# Fitting a nanobody to a DUF7079 protein

The nanobody covers a patch of helices and loops on a DUF7079 domain-containing protein from Bacteroidota. This surface is rich in acidic side chains, with hydrophobic ones set among them.

Target sequence: MIDHQDIEIRTPVWIALSEFYLDTELTNEDFDRIAAIFQNSGLTLKELKEIDLFEVFTFLQPNLLSIAGAWSGFEEEWLLAHCEKRYRRRKNILHRLNCKFWNIFFYWMRRNCWEQIEKRMSII

Starting nanobody: DVQLVESGGGLVNPGGSLRLSCAASGRTYSIYSMGWFRQAPGKEREFVVAINYRGKTKDAVSLEGRFTISRDNAKNTVYLQINSLRPEDTAVYYCASSTRISRDVDGFEDNISYWGQGTLVTVSS

All structures here are modeled, and every outcome is a prediction from a computed interface score rather than a measurement. Each round alters the incumbent, the best binder so far. Numbering is sequential along each chain and follows no antibody scheme.

## Round 1: R100P

In the binder's CDR3 loop, R100 hydrogen-bonds to target S72, lies against G73 and E75, and forms a salt bridge with E75. What does proline do here?

Prediction: Computed binding goes down sharply, with no reliable model of the complex. Proline may distort the loop as well as remove arginine's contacts. The starting design stays.

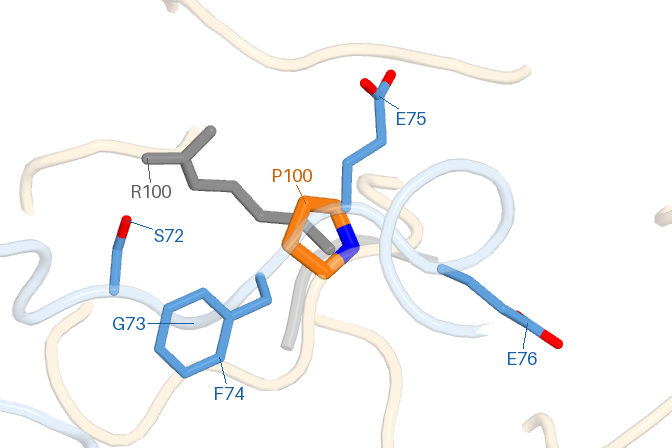
R100P beside target S72 to E76, with the old side chain gray, the new one orange and target residues blue. In every panel, a dashed line is a polar contact in that particular model; some don't hold up in repeat predictions, and the text doesn't count them.

## Round 2: R54V+I101S

Binder R54, in CDR2, pairs with target D30 and hydrogen-bonds to the E25 backbone. Binder I101, in CDR3, touches target I15 and F74, sharing a backbone hydrogen bond with F74. How do two smaller residues fare?

Prediction: The pair ranks far lower and cannot be placed confidently on the target. Either substitution could be responsible.

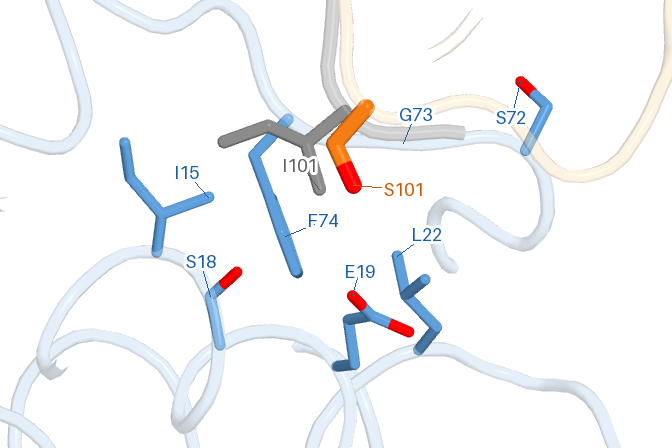
I101S near target I15, L22 and F74.

## Round 3: N111H

N111, in the binder's CDR3, only grazes target E75. Does histidine make a difference?

Prediction: Computed binding goes up, and N111H joins the incumbent. Histidine also just brushes E75, while binder R103 gains a salt bridge to target E19. The local contacts do not explain the gain, which may be indirect.

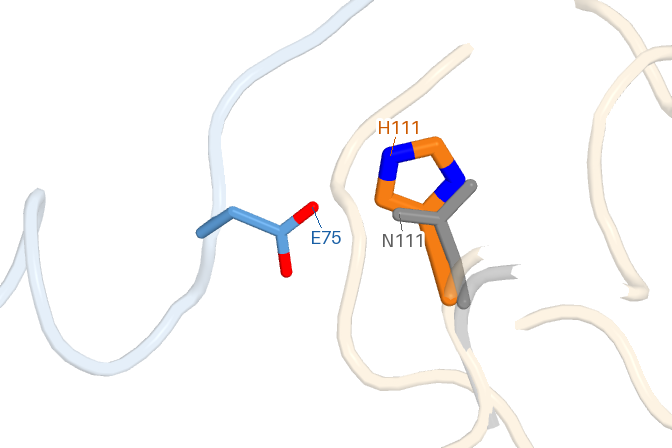
N111H beside target E75.

## Round 4: Y29L

Binder Y29, in CDR1, rests on the target's helical P12 and I15. What happens with leucine?

Prediction: The variant is far inferior by the score. L29 makes no lasting contact, and the binder loses interactions with target E19 and D30 while gaining others. Leucine probably lacks the ring's reach.

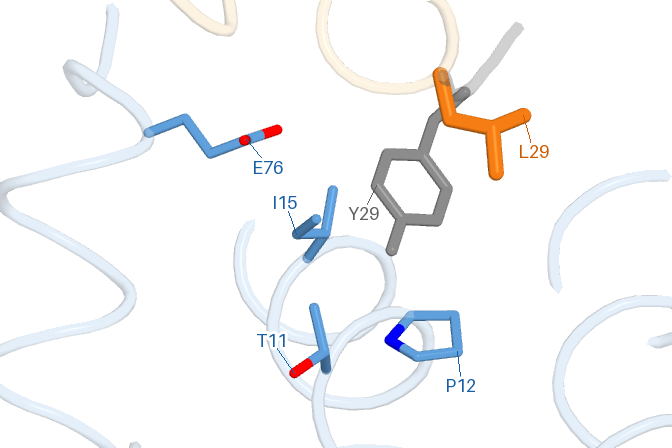
Y29L near target T11, P12 and I15.

## Round 5: Y32L

Binder Y32, also in CDR1, leans on target E76 and hydrogen-bonds to it. How does leucine compare here?

Prediction: It ranks far lower. L32 has no steady partner, and binder T99 loses its backbone bond to target E76. Binder I31 and R103 also lose interactions with target E19, suggesting that tyrosine helps seat both CDR1 and CDR3.

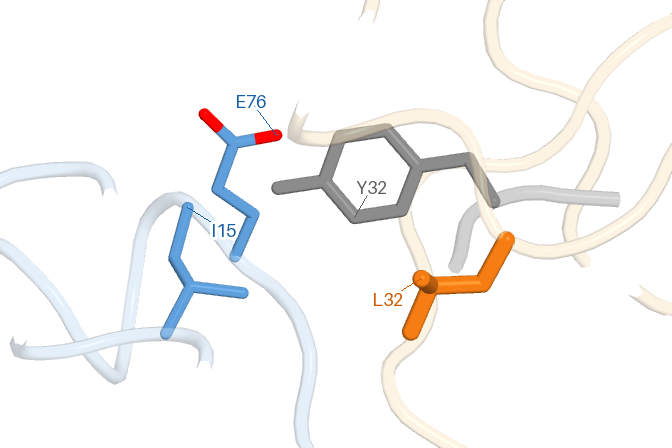
Y32L with target I15 and E76.

## Round 6: Y53D

In CDR2, binder Y53 hydrogen-bonds to target D30 and lies against R33. What does a negative charge do?

Prediction: Computed binding is essentially unchanged, so Y53 stays. D53 forms a salt bridge with target R33 but sits near the acidic E19 and D30, and CDR1 contacts rearrange. Attraction and repulsion may roughly cancel.

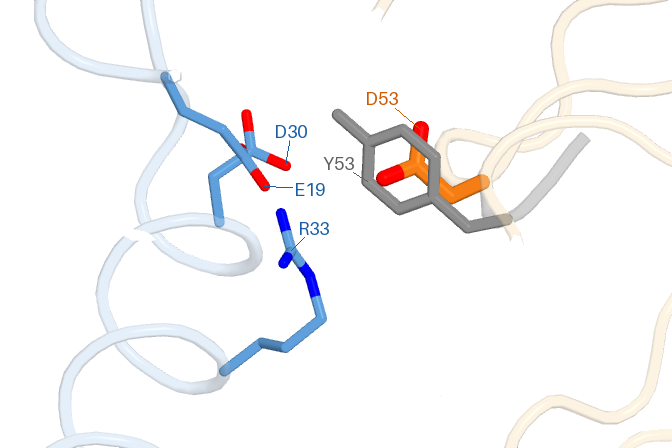
Y53D among target E19, D30 and R33.

## Round 7: Y32L+I101T

In the incumbent, Y32 bonds to target E76, and I101 touches target I15, F74 and E76. What follows when both change?

Prediction: Computed binding drops steeply, leaving no dependable bound structure. Y32L is already very costly alone, so threonine's share is unknown.

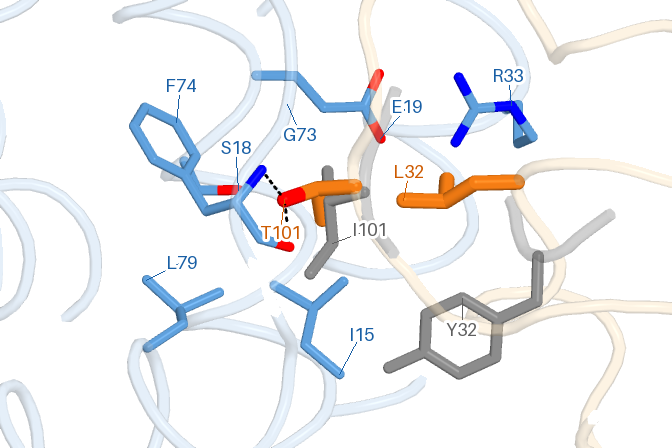
Y32L+I101T near target I15, E19 and F74.

## Round 8: I101L

Binder I101 fits against target I15, F74 and E76. How does its isomer leucine perform?

Prediction: By the score it is far inferior, and its placement is uncertain. Since size and hydrophobicity hardly change, isoleucine's branching next to the backbone probably matters.

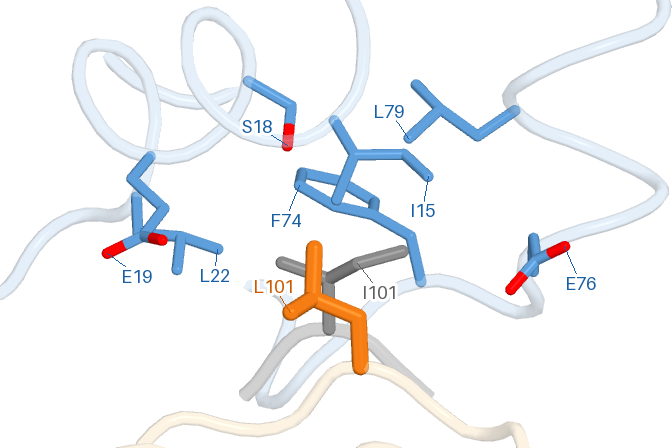
I101L amid target I15, L22, F74 and L79.

## Round 9: R100K

Binder R100 contacts target S72 and G73 and pairs with the charge of E75. What changes with lysine, also positive?

Prediction: The two rank about level, and R100 remains. K100 keeps the hydrogen bond and packing without the salt bridge, which suggests that the bridge contributes little.

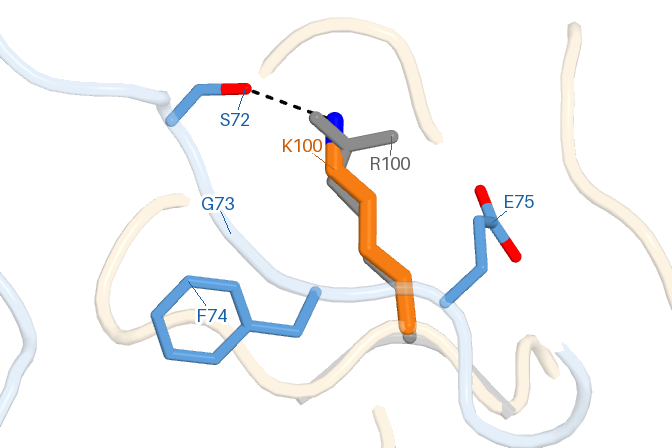
R100K along target S72 to E75.

## Round 10: Y32E

The binder's Y32 packs against target E76 and hydrogen-bonds to it. How does glutamate fare in its place?

Prediction: Computed binding goes down. E32 sits near the like charge of target E76, and binder T99 loses its backbone bond there. Repulsion is plausible, but neutral leucine costs more, so losing tyrosine probably matters in itself.

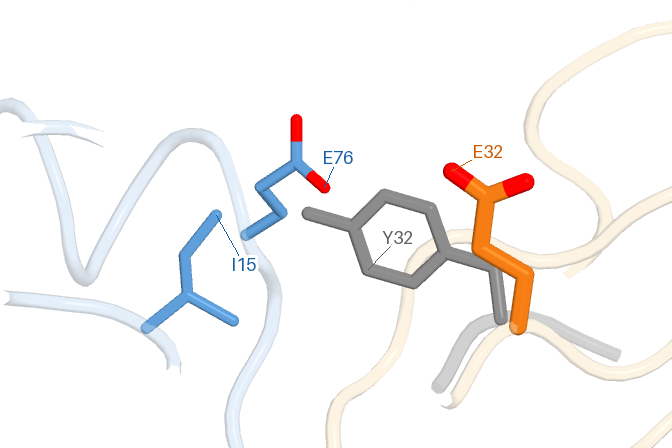
Y32E with target I15 and E76.

## Round 11: Y53P+I101L

Binder Y53 meets target D30 and R33, while binder I101 meets target I15, F74 and E76. What do proline and leucine do together?

Prediction: The design ranks far lower and yields no trustworthy complex. I101L alone could account for that, leaving proline's effect unresolved.

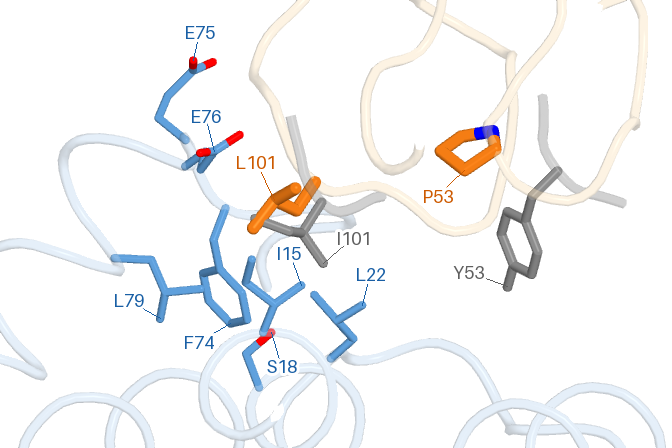
Y53P+I101L, with target I15, L22 and F74.

## Round 12: I101N

Binder I101 offers a nonpolar side chain to target I15, F74 and E76. What if it becomes polar asparagine?

Prediction: The result is inferior by the score. N101 hydrogen-bonds to target S18 and the F74 backbone and touches L22, while CDR1 and CDR2 contacts shift. The new bonds may partly offset lost packing, which could explain why asparagine costs less than leucine.

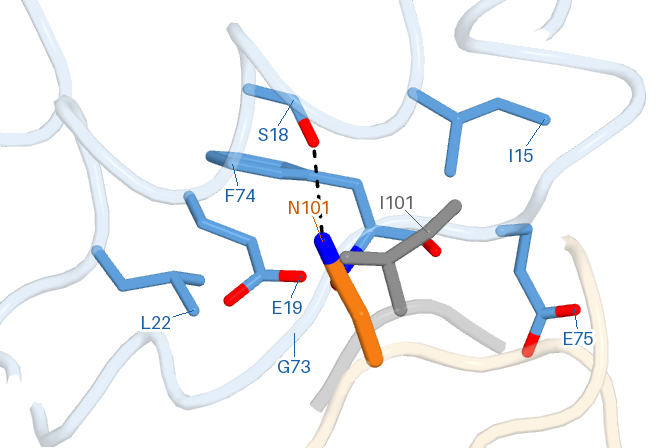
I101N near target S18, L22 and F74.

## Round 13: Y32S+S102K

Binder Y32 engages target E76, and binder S102, in CDR3, hydrogen-bonds to the backbone of target S72. What comes of shrinking one and enlarging the other?

Prediction: Computed binding falls a long way, with no convincing bound arrangement. Removing Y32 is a likely contributor, but S102K is never tested alone.

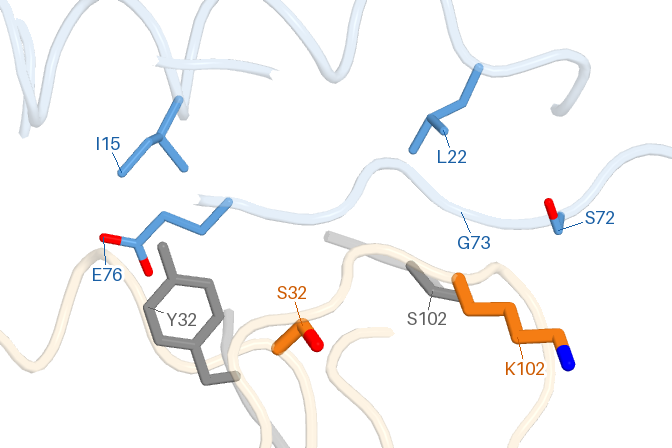
Y32S+S102K near target I15, S72 and E76.

## Round 14: R27Y+T99W

The incumbent's R27, in CDR1, only skims target E76. Its T99, in CDR3, packs against that residue and bonds to it backbone to backbone. How do two aromatics compare?

Prediction: They rank far lower, and the model settles on no reliable fit. Tryptophan may crowd the backbone pairing, though the two effects cannot be separated.

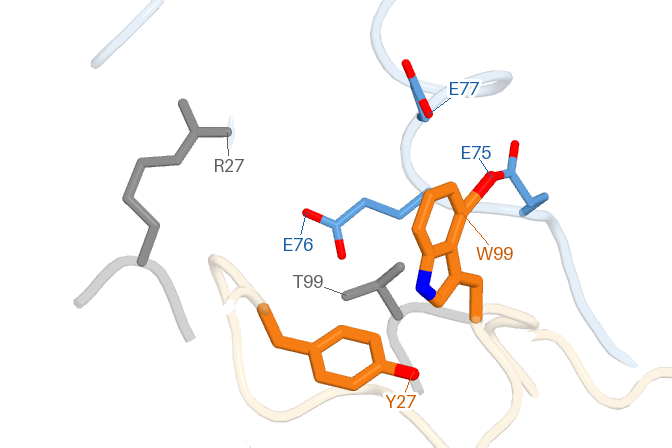
R27Y+T99W beside target E75, E76 and E77.

## Round 15: R103Y

Binder R103, in CDR3, forms a salt bridge with target E19, hydrogen-bonds to E19 and T24, and lies across L22, T24 and L26. What does tyrosine do here?

Prediction: It ranks higher, so the incumbent now carries R103Y+N111H. Y103 touches only target T24. Binder Y32 moves its hydrogen bond from target E76 to E19 and settles against I15 and E19, while binder I31 and Y53 give up interactions. Removing arginine may free E19 for Y32, though similar shifts in rounds 6 and 12 bring no net gain.

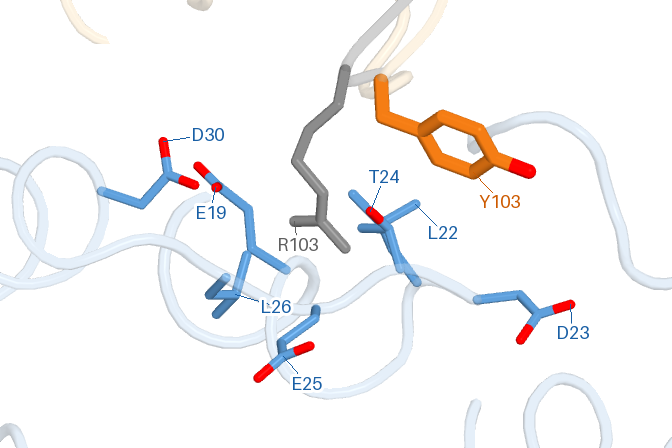
R103Y among target E19, L22, T24 and L26.

## Round 16: S33G+R100Y

Binder S33, in CDR1, has no persistent target contact. Binder R100 engages target S72, G73 and E75. What happens with glycine and tyrosine?

Prediction: Computed binding goes up, and both substitutions are kept. G33 likewise lacks a steady contact. Y100 loses the salt bridge but spreads along target S72 to E75, hydrogen-bonding to S72 and the G73 backbone. That broader fit may help, although glycine could contribute by changing CDR1's flexibility.

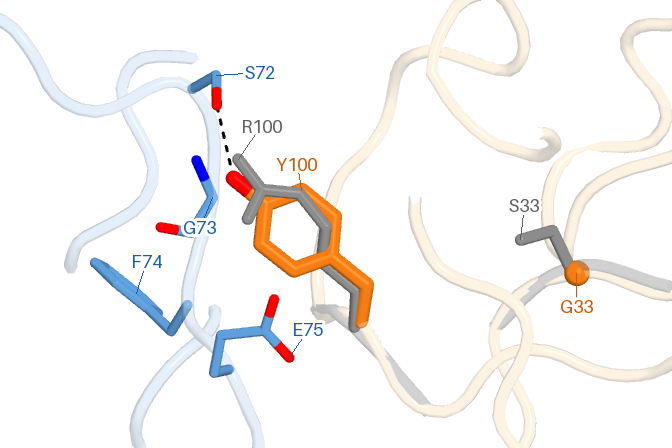
S33G+R100Y, with target S72 to E75.

## The resulting design

The best design carries S33G+R100Y+R103Y+N111H. It ranks far higher than the start, and its interface is modeled with confidence.

Final nanobody: DVQLVESGGGLVNPGGSLRLSCAASGRTYSIYGMGWFRQAPGKEREFVVAINYRGKTKDAVSLEGRFTISRDNAKNTVYLQINSLRPEDTAVYYCASSTYISYDVDGFEDHISYWGQGTLVTVSS

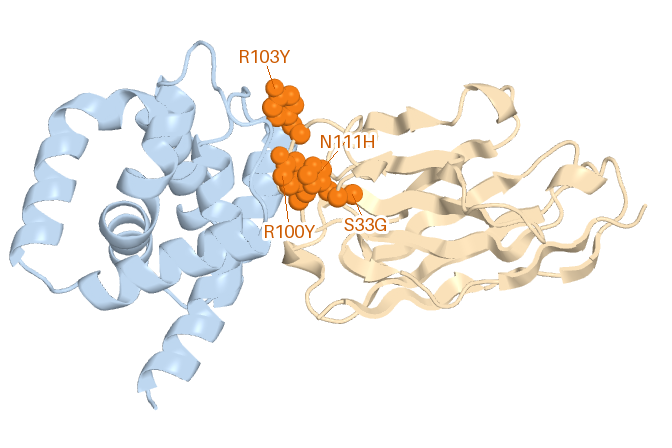
The final complex, with the target pale blue, the binder pale orange and the changed side chains as orange spheres.

## What this target wants

The predictions favor a CDR3 that follows the target from S72 to E76. Binder I101 appears central, bonding to the target's F74 backbone and packing against I15, L22 and F74. Binder position 100 accepts arginine or lysine, and tyrosine does better when accompanied by G33. Tyrosine is preferred at binder position 103, against target T24, and histidine at 111, which ends up hydrogen-bonded to target E75.

In CDR1, the predictions favor tyrosines at 29 and 32 over the target helix bearing P12, I15 and E19. Binder R27, R54 and framework R71 pair with target E76, D30 and E29 respectively, though none is tested alone.

For computed binding, the binder substitutions to avoid are proline at 100, leucine at 29, 32 or 101, glutamate at 32 and asparagine at 101. Acidic as this surface is, shape and aromatic packing appear to matter more than positive charge at the center of the interface.